Sequence changes in a minibinder against DNA G/T mismatch repair endonuclease

The target is DNA G/T mismatch repair endonuclease.

Target sequence: MTDVFTPEKRSWVMSRIRSKGTGIDIKMKEILTHTGIKFEMYPQIPGNPDFASRRLGITVFCDGDFWHGYDYRRGKIPKKQFWRNKIECNMERDLYVSGMLRSNGWSVLRFWEHDIDGNPDKCSGKIQRKIRERSARRGSKQSGRGSGRRAARHDSR

Starting binder sequence: MKELVKEMLKRKLTNEEATMVLFEYFKREYAKYAKENGKPLTRRQLSAYVREKVLKDFKGTPFDAEETIEDIMYFMKIAGKGAKDNN

Modelled complex:
């Protein structure tokens, strides 16, 4: 049984399954817009994150509950092996992609569909914390002083 | 949906590939209905809608409409889509 996916067919199918411009991607765009930080939607970055800030090194993934294994891990397992294999493959790829991006210096934030839909403040909180963390690293670099390991400071608090 | 089916035929999708594409399409339609009407389709309404659209738009194609309908309704059930029919 031959896989009839050409590169063009695979790309088209994946774009429909990821549903670019879907409700959760649009909702996440709104959440990210309120941060005041510029996030690129659908950037050309290995692993195909849904959003990224190149300035802060943050990637964001909006994971569908069904295909990325949320339901699967909770015992809602499709009867046909073809569908089980698809979900398991996605779960494996998600781990690989997150690891690869992190090893290349990116922070990786992944949000489940149900959290984006029902818990947007939770998502926003996690994003804001990551933004502060990455902004502090840039500030720390700027104030890194280039001095030796230890500063003999006598009077500053 | 007719245009989406034409694209799937043009690209020679298997029935499984078409089913995955249409599952996403119907999730979108489900959400759209809920937004427009202030309440989601019930389980029975969703089943009737999916069946109607698939049977109509797969007519004359090599896609297996009954298998696709069955899979999509199962996926929708797993995803918690379809309000209870009582009321």
């Amino acid at each position: 049984m031959t896989d009839v996916f050409t590169p063009e067919k695979r790309s088209w199918v994946m774009s429909r399954i990821r549903s670019k411009g879907t409700g959760i991607d649009i909702k996440m765009k709104e959440i990210l817009t309120h941060t005041g930080i510029k996030f690129e939607m659908y950037p050309q970055i290995p692993g195909n994150p849904d959003f990224a800030s190149r300035r802060l090194g943050i990637t964001v993934f909006c994971d569908g509950d069904f295909w990325h294994g949320y339901d699967y891990r909770r015992g809602k397992i499709p009867k046909k092996q073809f569908w089980r294999n698809k979900i398991e493959c996605n779960m494996e790829r998600d781990l690989y992609v997150s690891g690869m991006l992190r090893s290349n210096g990116w922070s990786v934030l992944r949000f489940w569909e149900h959290d984006i839909d029902g818990n947007p403040d939770k998502c926003s909180g996690k994003i804001q914390r990551k933004i502060r963390e990455r902004s502090a690293r840039r500030g720390s670099k700027q104030s890194g002083r280039g001095s030796g390991r230890r500063a003999a400071r006598h009077d500053s608090r | 949906m007719k245009e989406l089916v034409k694209e799937m035929l043009k690209r020679k999708l298997t029935n499984e590939e078409a089913t995955m594409v249409l599952f996403e399409y119907f999730k979108r339609e489900y959400a759209k209905y809920a937004k427009e009407n202030g309440k989601p389709l019930t389980r029975r309404q969703l089943s009737a809608y999916v069946r109607e659209k698939v049977l109509k738009d797969f007519k004359g194609t090599p896609f297996d409409a009954e298998e696709t309908i069955e899979d999509i309704m199962y996926f929708m059930k797993i995803a918690g889509k379809g309000a209870k029919d009582n009321n």

All structures and outcomes are computed, reflecting how a model judges each variant's interface rather than any measurement.

Round 1 changes the binder by Arg28→Gln and Phe75→Met, and predicted binding is essentially unchanged. Arg28 hydrogen-bonds to the backbone of target Ser19 and Lys20, while Gln28 bonds to Ser19 alone. Met75 meets the same target residues as Phe75 (Phe66, Trp67 and Trp83), suggesting that this aromatic patch accepts another large nonpolar side chain. Neither change is kept.

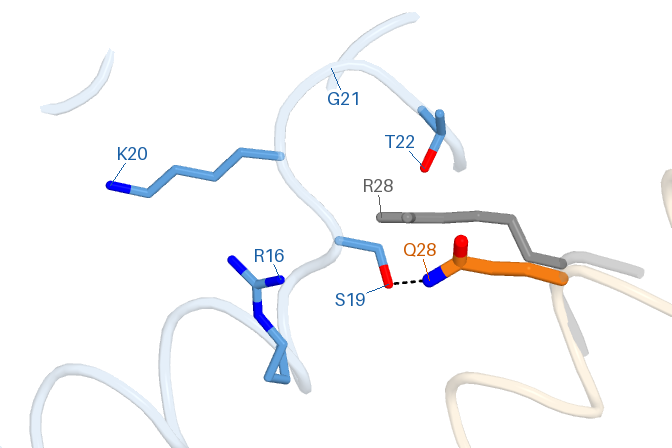
Arg28→Gln near target Ser19 and Lys20, with the old side chain gray, the new one orange and target residues blue. Here and below, any dashes link polar atoms that lie close in one sampled model; a bond that most other predictions lack is treated as absent in the text.

Round 2 combines Thr14→Phe, Glu16→Met and Glu67→Lys, and the modelled interface deteriorates sharply. Loop residue Thr14 has no stable contact, but Glu16 rests against target Phe82 and Trp83, and Glu67 forms a salt bridge with target Lys80. The variant cannot be placed reliably; one plausible cause is that Lys67 turns an attraction into a repulsion.

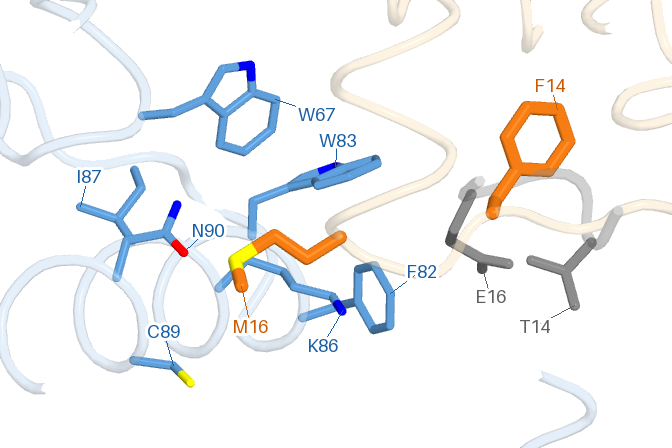
Glu16→Met and Thr14→Phe, overlaid on the earlier pose, with target Phe82, Trp83 and Lys86.

In round 3, Glu16→Val, Glu17→Met and Phe75→Val are predicted to weaken binding greatly. The changes remove the charge that pairs binder Glu17 with target Lys9 and shorten two side chains that reach target Trp83. Any of these could matter, and the new geometry is too uncertain to distinguish them.

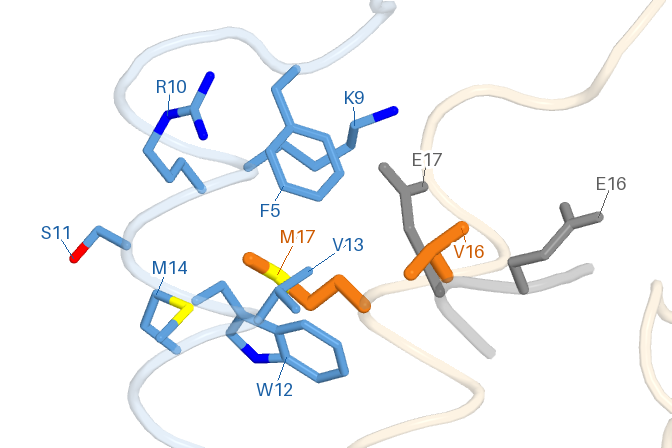
Glu16→Val and Glu17→Met, overlaid on the earlier pose, with target Phe5 and Lys9.

Round 4, with Glu17→Arg and Met20→Leu, ranks far lower. No dependable complex emerges, but arginine would bring a positive charge toward target Lys9. Branched leucine may also fit poorly where flexible Met20 lies among target Ile17, Trp67, Trp83 and Lys86.

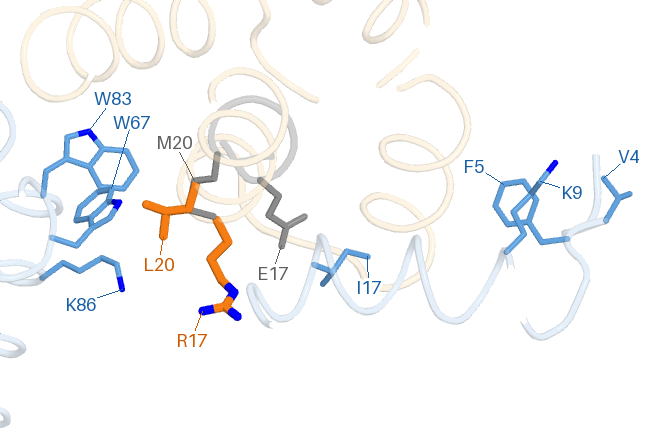
Met20→Leu and Glu17→Arg with target Lys9, Ile17, Trp67, Trp83 and Lys86.

Round 5 introduces Leu13→Trp, Thr19→Phe and Arg28→Leu, and predicted binding is greatly reduced. Leu13 nestles against target Lys9, Trp12 and Val13, and Thr19 against target Trp83, so large rings may crowd both sites. Leucine also cannot supply the side-chain hydrogen bonds of Arg28. The variant's own contacts remain unresolved.

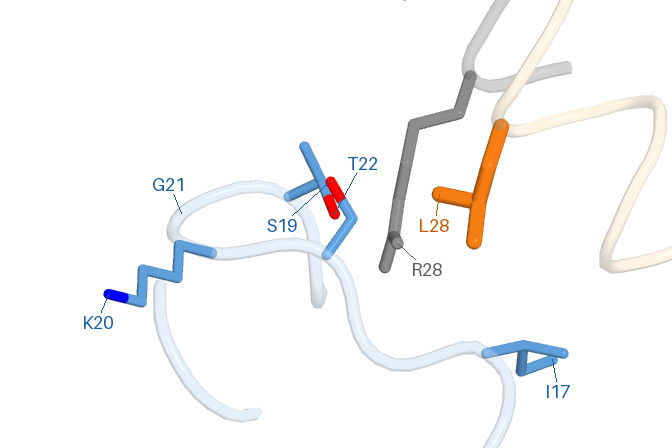
Arg28→Leu with target Ile17, Ser19 and Lys20.

With Glu17→Lys and Asp71→Pro in round 6, the modelled interface deteriorates severely. The original acids pair with target Lys9 and Lys80, respectively, and neither replacement can do so. Proline may additionally distort the binder's fourth helix, although the prediction offers no trustworthy arrangement to inspect.

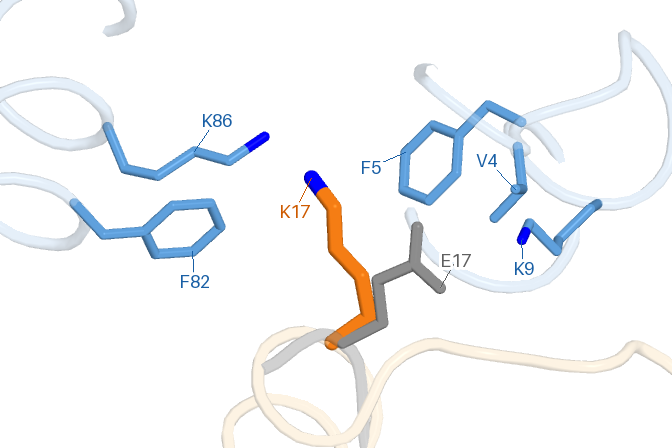
Glu17→Lys, overlaid on the earlier pose, with target Phe5 and Lys9.

Round 7 tests Arg11→Phe, Lys12→Tyr and Glu16→Phe, and the variant ranks far lower. Beforehand, Arg11 lies against target Trp12, Lys12 makes a backbone hydrogen bond with target Lys9, and Glu16 touches target Phe82 and Trp83. The new rings may be too bulky for these sites, but their placement is uncertain.

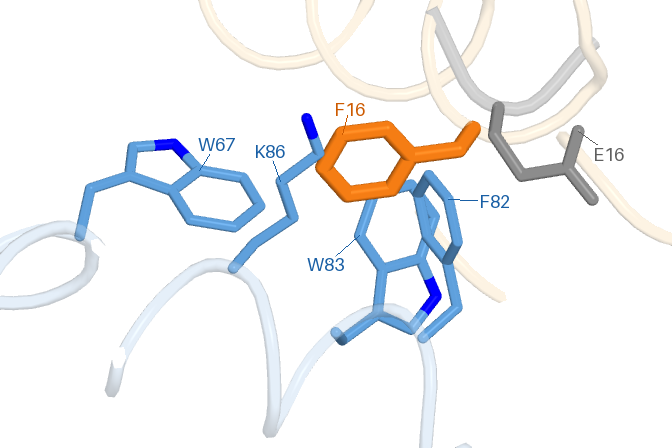
Glu16→Phe, overlaid on the earlier pose, with target Phe82 and Trp83.

Round 8 alters the fourth helix through Asp71→Ala, Tyr74→Trp and Phe75→Asp, which together are predicted to weaken binding markedly. The model finds no convincing way to dock the variant. Likely costs include losing the salt bridge to target Lys80 and pushing a charge into the aromatic patch. Tyr74 contacts target Ile77 and Pro78, and the effect of enlarging it cannot be separated out.

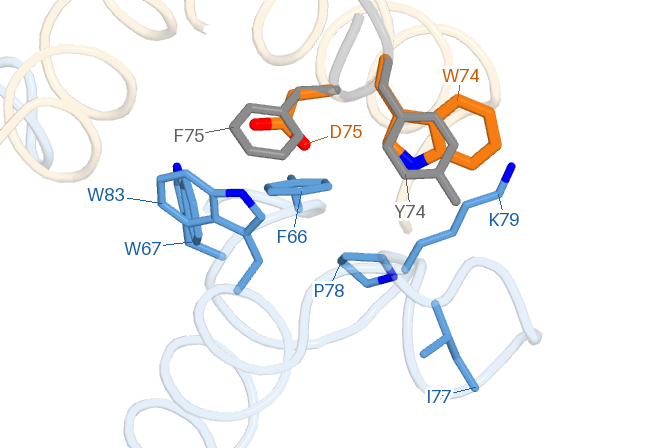
Tyr74→Trp and Phe75→Asp, overlaid on the earlier pose, with target Phe66, Trp67, Pro78 and Trp83.

After Gln45→Glu, Asp64→Asn and Thr68→Val in round 9, predicted binding is about the same. None of these positions consistently touches the target before or after, which probably explains their tolerance. The starting sequence remains the best design so far.

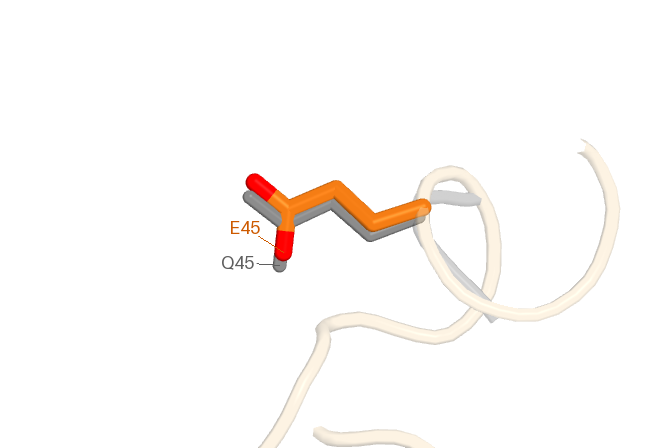
Gln45→Glu, with no target residue close enough to be drawn.

Round 10 brings together Glu17→Leu, Arg28→Gln and Tyr74→Asp, and the modelled interface improves greatly. Leu17 gives up the salt bridge to target Lys9 and lies against target Phe5, Arg10, Val13 and Met14. Gln28 hydrogen-bonds to the target backbone at Ile17 and Thr22 instead of Ser19 and Lys20. Whereas Tyr74 bonds to the backbone of target Ile77, the shorter Asp74 bonds to that of Lys79, in a lysine-rich loop that should suit an acid.

The binder also shifts, its first helix trading contacts with target Trp12 for others with Val13, Ile17 and Lys20. No single change can be credited, and all three are carried forward.

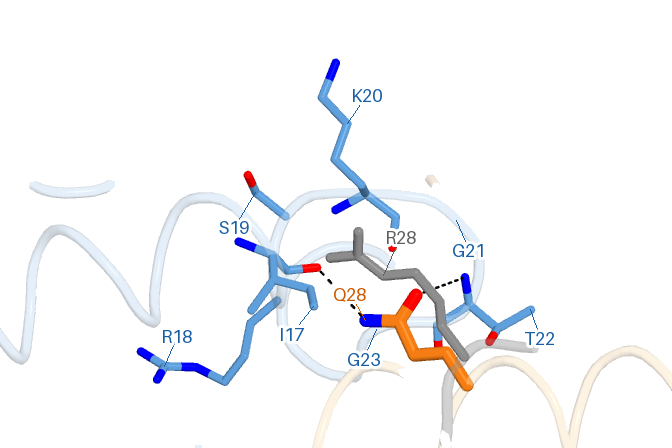
Arg28→Gln with target Ile17, Ser19, Lys20 and Thr22.

Round 11 applies Leu4→Trp and Phe75→Val, and the result ranks far below the best design so far. The binder moves again, with position 4 leaving target Arg16 and Lys20 for Ile17. Val75 still touches target Phe66 and Trp83 but misses Trp67, and binder Glu16 exchanges salt bridges with target Arg10 and Lys86 for one with Lys80. Valine may be too short for the patch, though neither this round nor round 3 tests it alone.

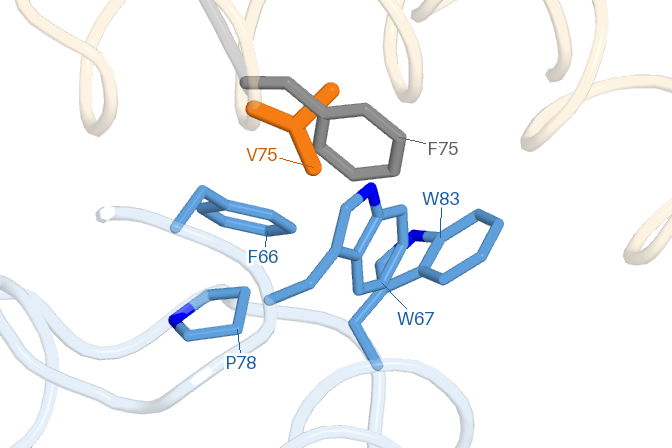
Phe75→Val with target Phe66, Trp67 and Trp83.

In round 12, Leu4→Lys, Lys12→Gly and Glu16→Arg leave predicted binding much reduced. Leu4 sits against target Arg16 and Lys20, and Glu16 pairs with target Arg10 and Lys86, so both replacements would put like charges together. Binder Lys12 only grazes target Asp3. Repulsion is a reasonable inference, although the variant has no well-defined position on the target.

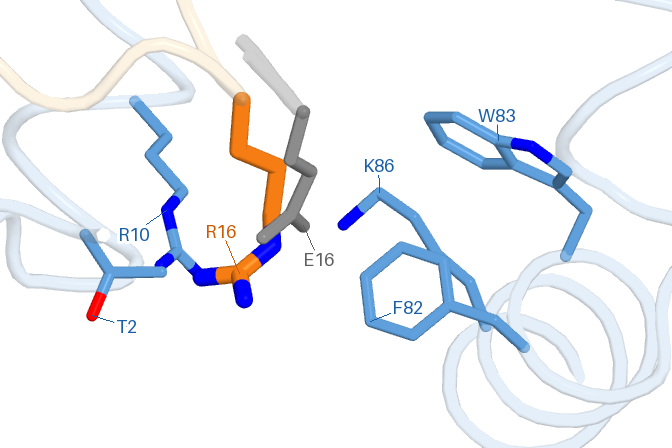
Glu16→Arg, overlaid on the earlier pose, with target Arg10 and Lys86.

Round 13 makes the changes Arg11→Phe, Lys12→Arg and Ile78→Thr, and the modelled interface deteriorates substantially. Phe11 settles against target Trp12, which Arg11 only brushes, and Arg12 finds no lasting partner. Thr78 keeps the isoleucine's contacts with target Phe66, Lys76 and Ile77 but loses target Asp71 and Pro78. This thinner, more polar packing may contribute to the decline.

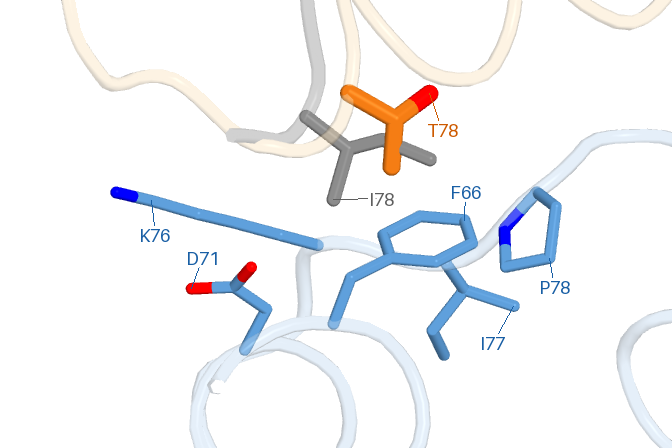
Ile78→Thr with target Phe66, Asp71, Lys76, Ile77 and Pro78.

Round 14 pairs Lys12→Gly with Leu17→Glu and is predicted to strengthen binding. The restored Glu17 trades the leucine's packing for the salt bridge to target Lys9. Gly12 makes a backbone hydrogen bond with that same lysine, replacing a marginal contact with target Asp3, and the binder shifts so that Leu4, Glu7 and Met8 return to target Trp12. Glycine may help the loop turn, but its effect is not isolated. Both changes are kept, showing that the predicted advantage over the start does not require Leu17.

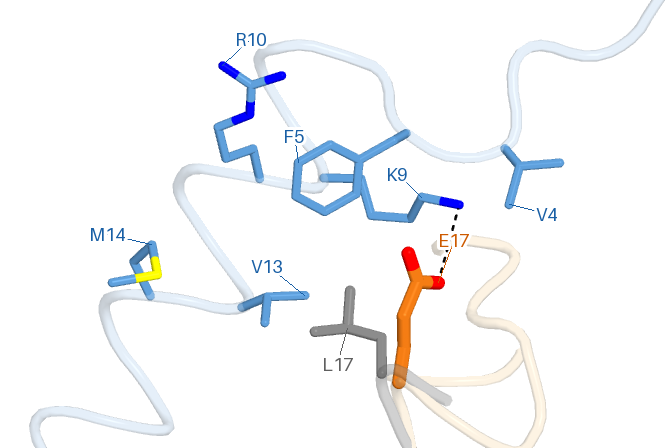
Leu17→Glu with target Phe5, Lys9, Arg10, Val13 and Met14.

With Glu16→Asp, Glu17→Asp and Phe23→Val, round 15 ranks far lower. Charge is preserved, but each side chain is shorter. The acids may no longer reach their target partners (Phe82 and Trp83 for position 16, Lys9 for position 17), and valine lacks the ring that Phe23 sets against target Phe66 and Trp67. The modelled complex is too uncertain to confirm any of these losses.

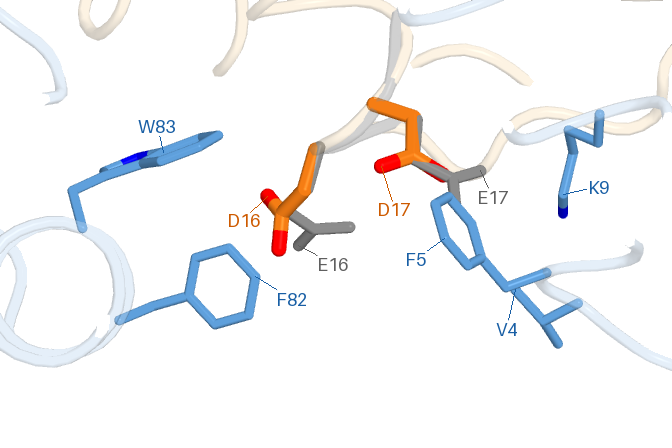
Glu16→Asp and Glu17→Asp, overlaid on the earlier pose, with target Lys9, Phe82 and Trp83.

Round 16 tries Met20→Glu and Asp74→Glu, and predicted binding is effectively unchanged. Glu20 loses the methionine's packing with target Ile17 and Trp83 but gains a salt bridge to target Lys86, perhaps an even exchange. Glu74 preserves the backbone hydrogen bond to target Lys79 and also touches Pro78. The changes are not adopted.

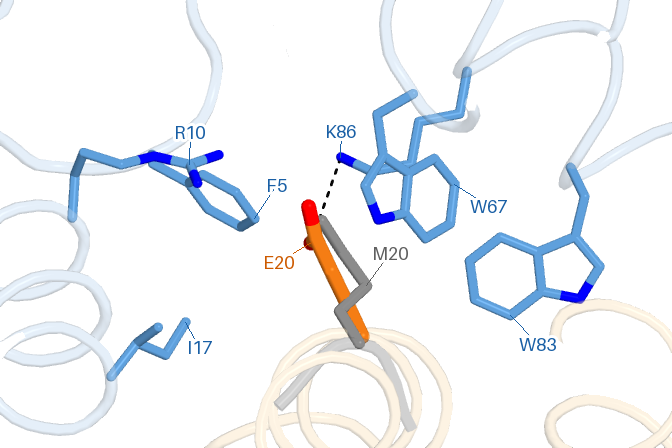
Met20→Glu with target Ile17, Trp67, Trp83 and Lys86.

In round 17, Glu24→Arg and Asp74→Asn give a variant that ranks about level with the best design so far. Arg24 stays against target Ile17, while both it and binder Gln28 lose contact with target Ser19. Neutral Asn74 reproduces the aspartate's contacts with target Lys79, suggesting that hydrogen bonding matters more here than charge. Neither change is retained.

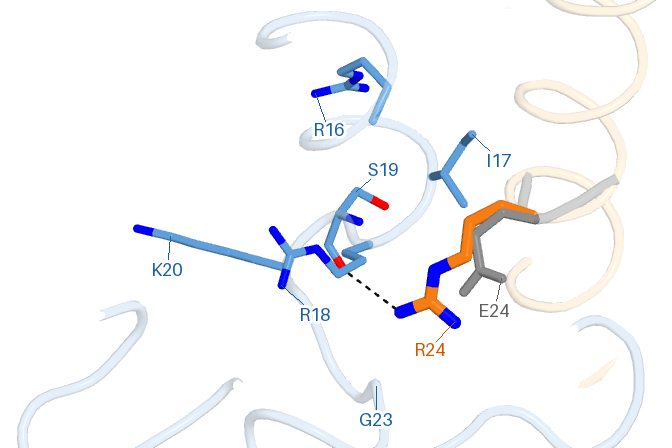
Glu24→Arg with target Arg16, Ile17 and Ser19.

The best design overall comes from round 14 and differs from the start by Lys12→Gly, Arg28→Gln and Tyr74→Asp. It ranks far higher than the starting binder, and its interface is predicted with confidence.

Final binder sequence: MKELVKEMLKRGLTNEEATMVLFEYFKQEYAKYAKENGKPLTRRQLSAYVREKVLKDFKGTPFDAEETIEDIMDFMKIAGKGAKDNN

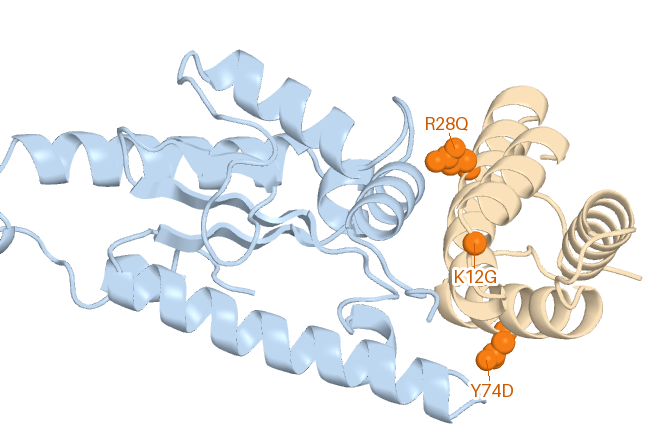
The final complex, with the target pale blue, the binder pale orange and side chains that differ from the start as orange spheres.

The predictions favor a binder that covers target Phe66, Trp67 and Trp83 with substantial nonpolar side chains, here Met20, Phe23, Phe75 and Ile78. Methionine appears tolerated at binder position 75, as does glutamate at 20, where it can pair with target Lys86. A second patch, around target Trp12, is held by binder Leu4, Glu7, Met8, Arg11 and Leu13. Acids complement the nearby lysines, with binder Glu17 facing target Lys9 and binder Glu67 and Asp71 facing target Lys80, while binder Glu16 lies against target Phe82 and Trp83.

The favored combination also has glycine at binder position 12, glutamine at 28 and a hydrogen-bond acceptor (Asp, Glu or Asn) at 74 for the backbone of target Lys79. The predictions argue against positive charge at binder positions 4, 16, 17 and 67, shorter side chains at 16, 17, 23, 75 and 78, bulky rings at 13 and 19, and proline within the fourth helix. Because every variant carries several changes, each of these preferences remains an inference from combinations.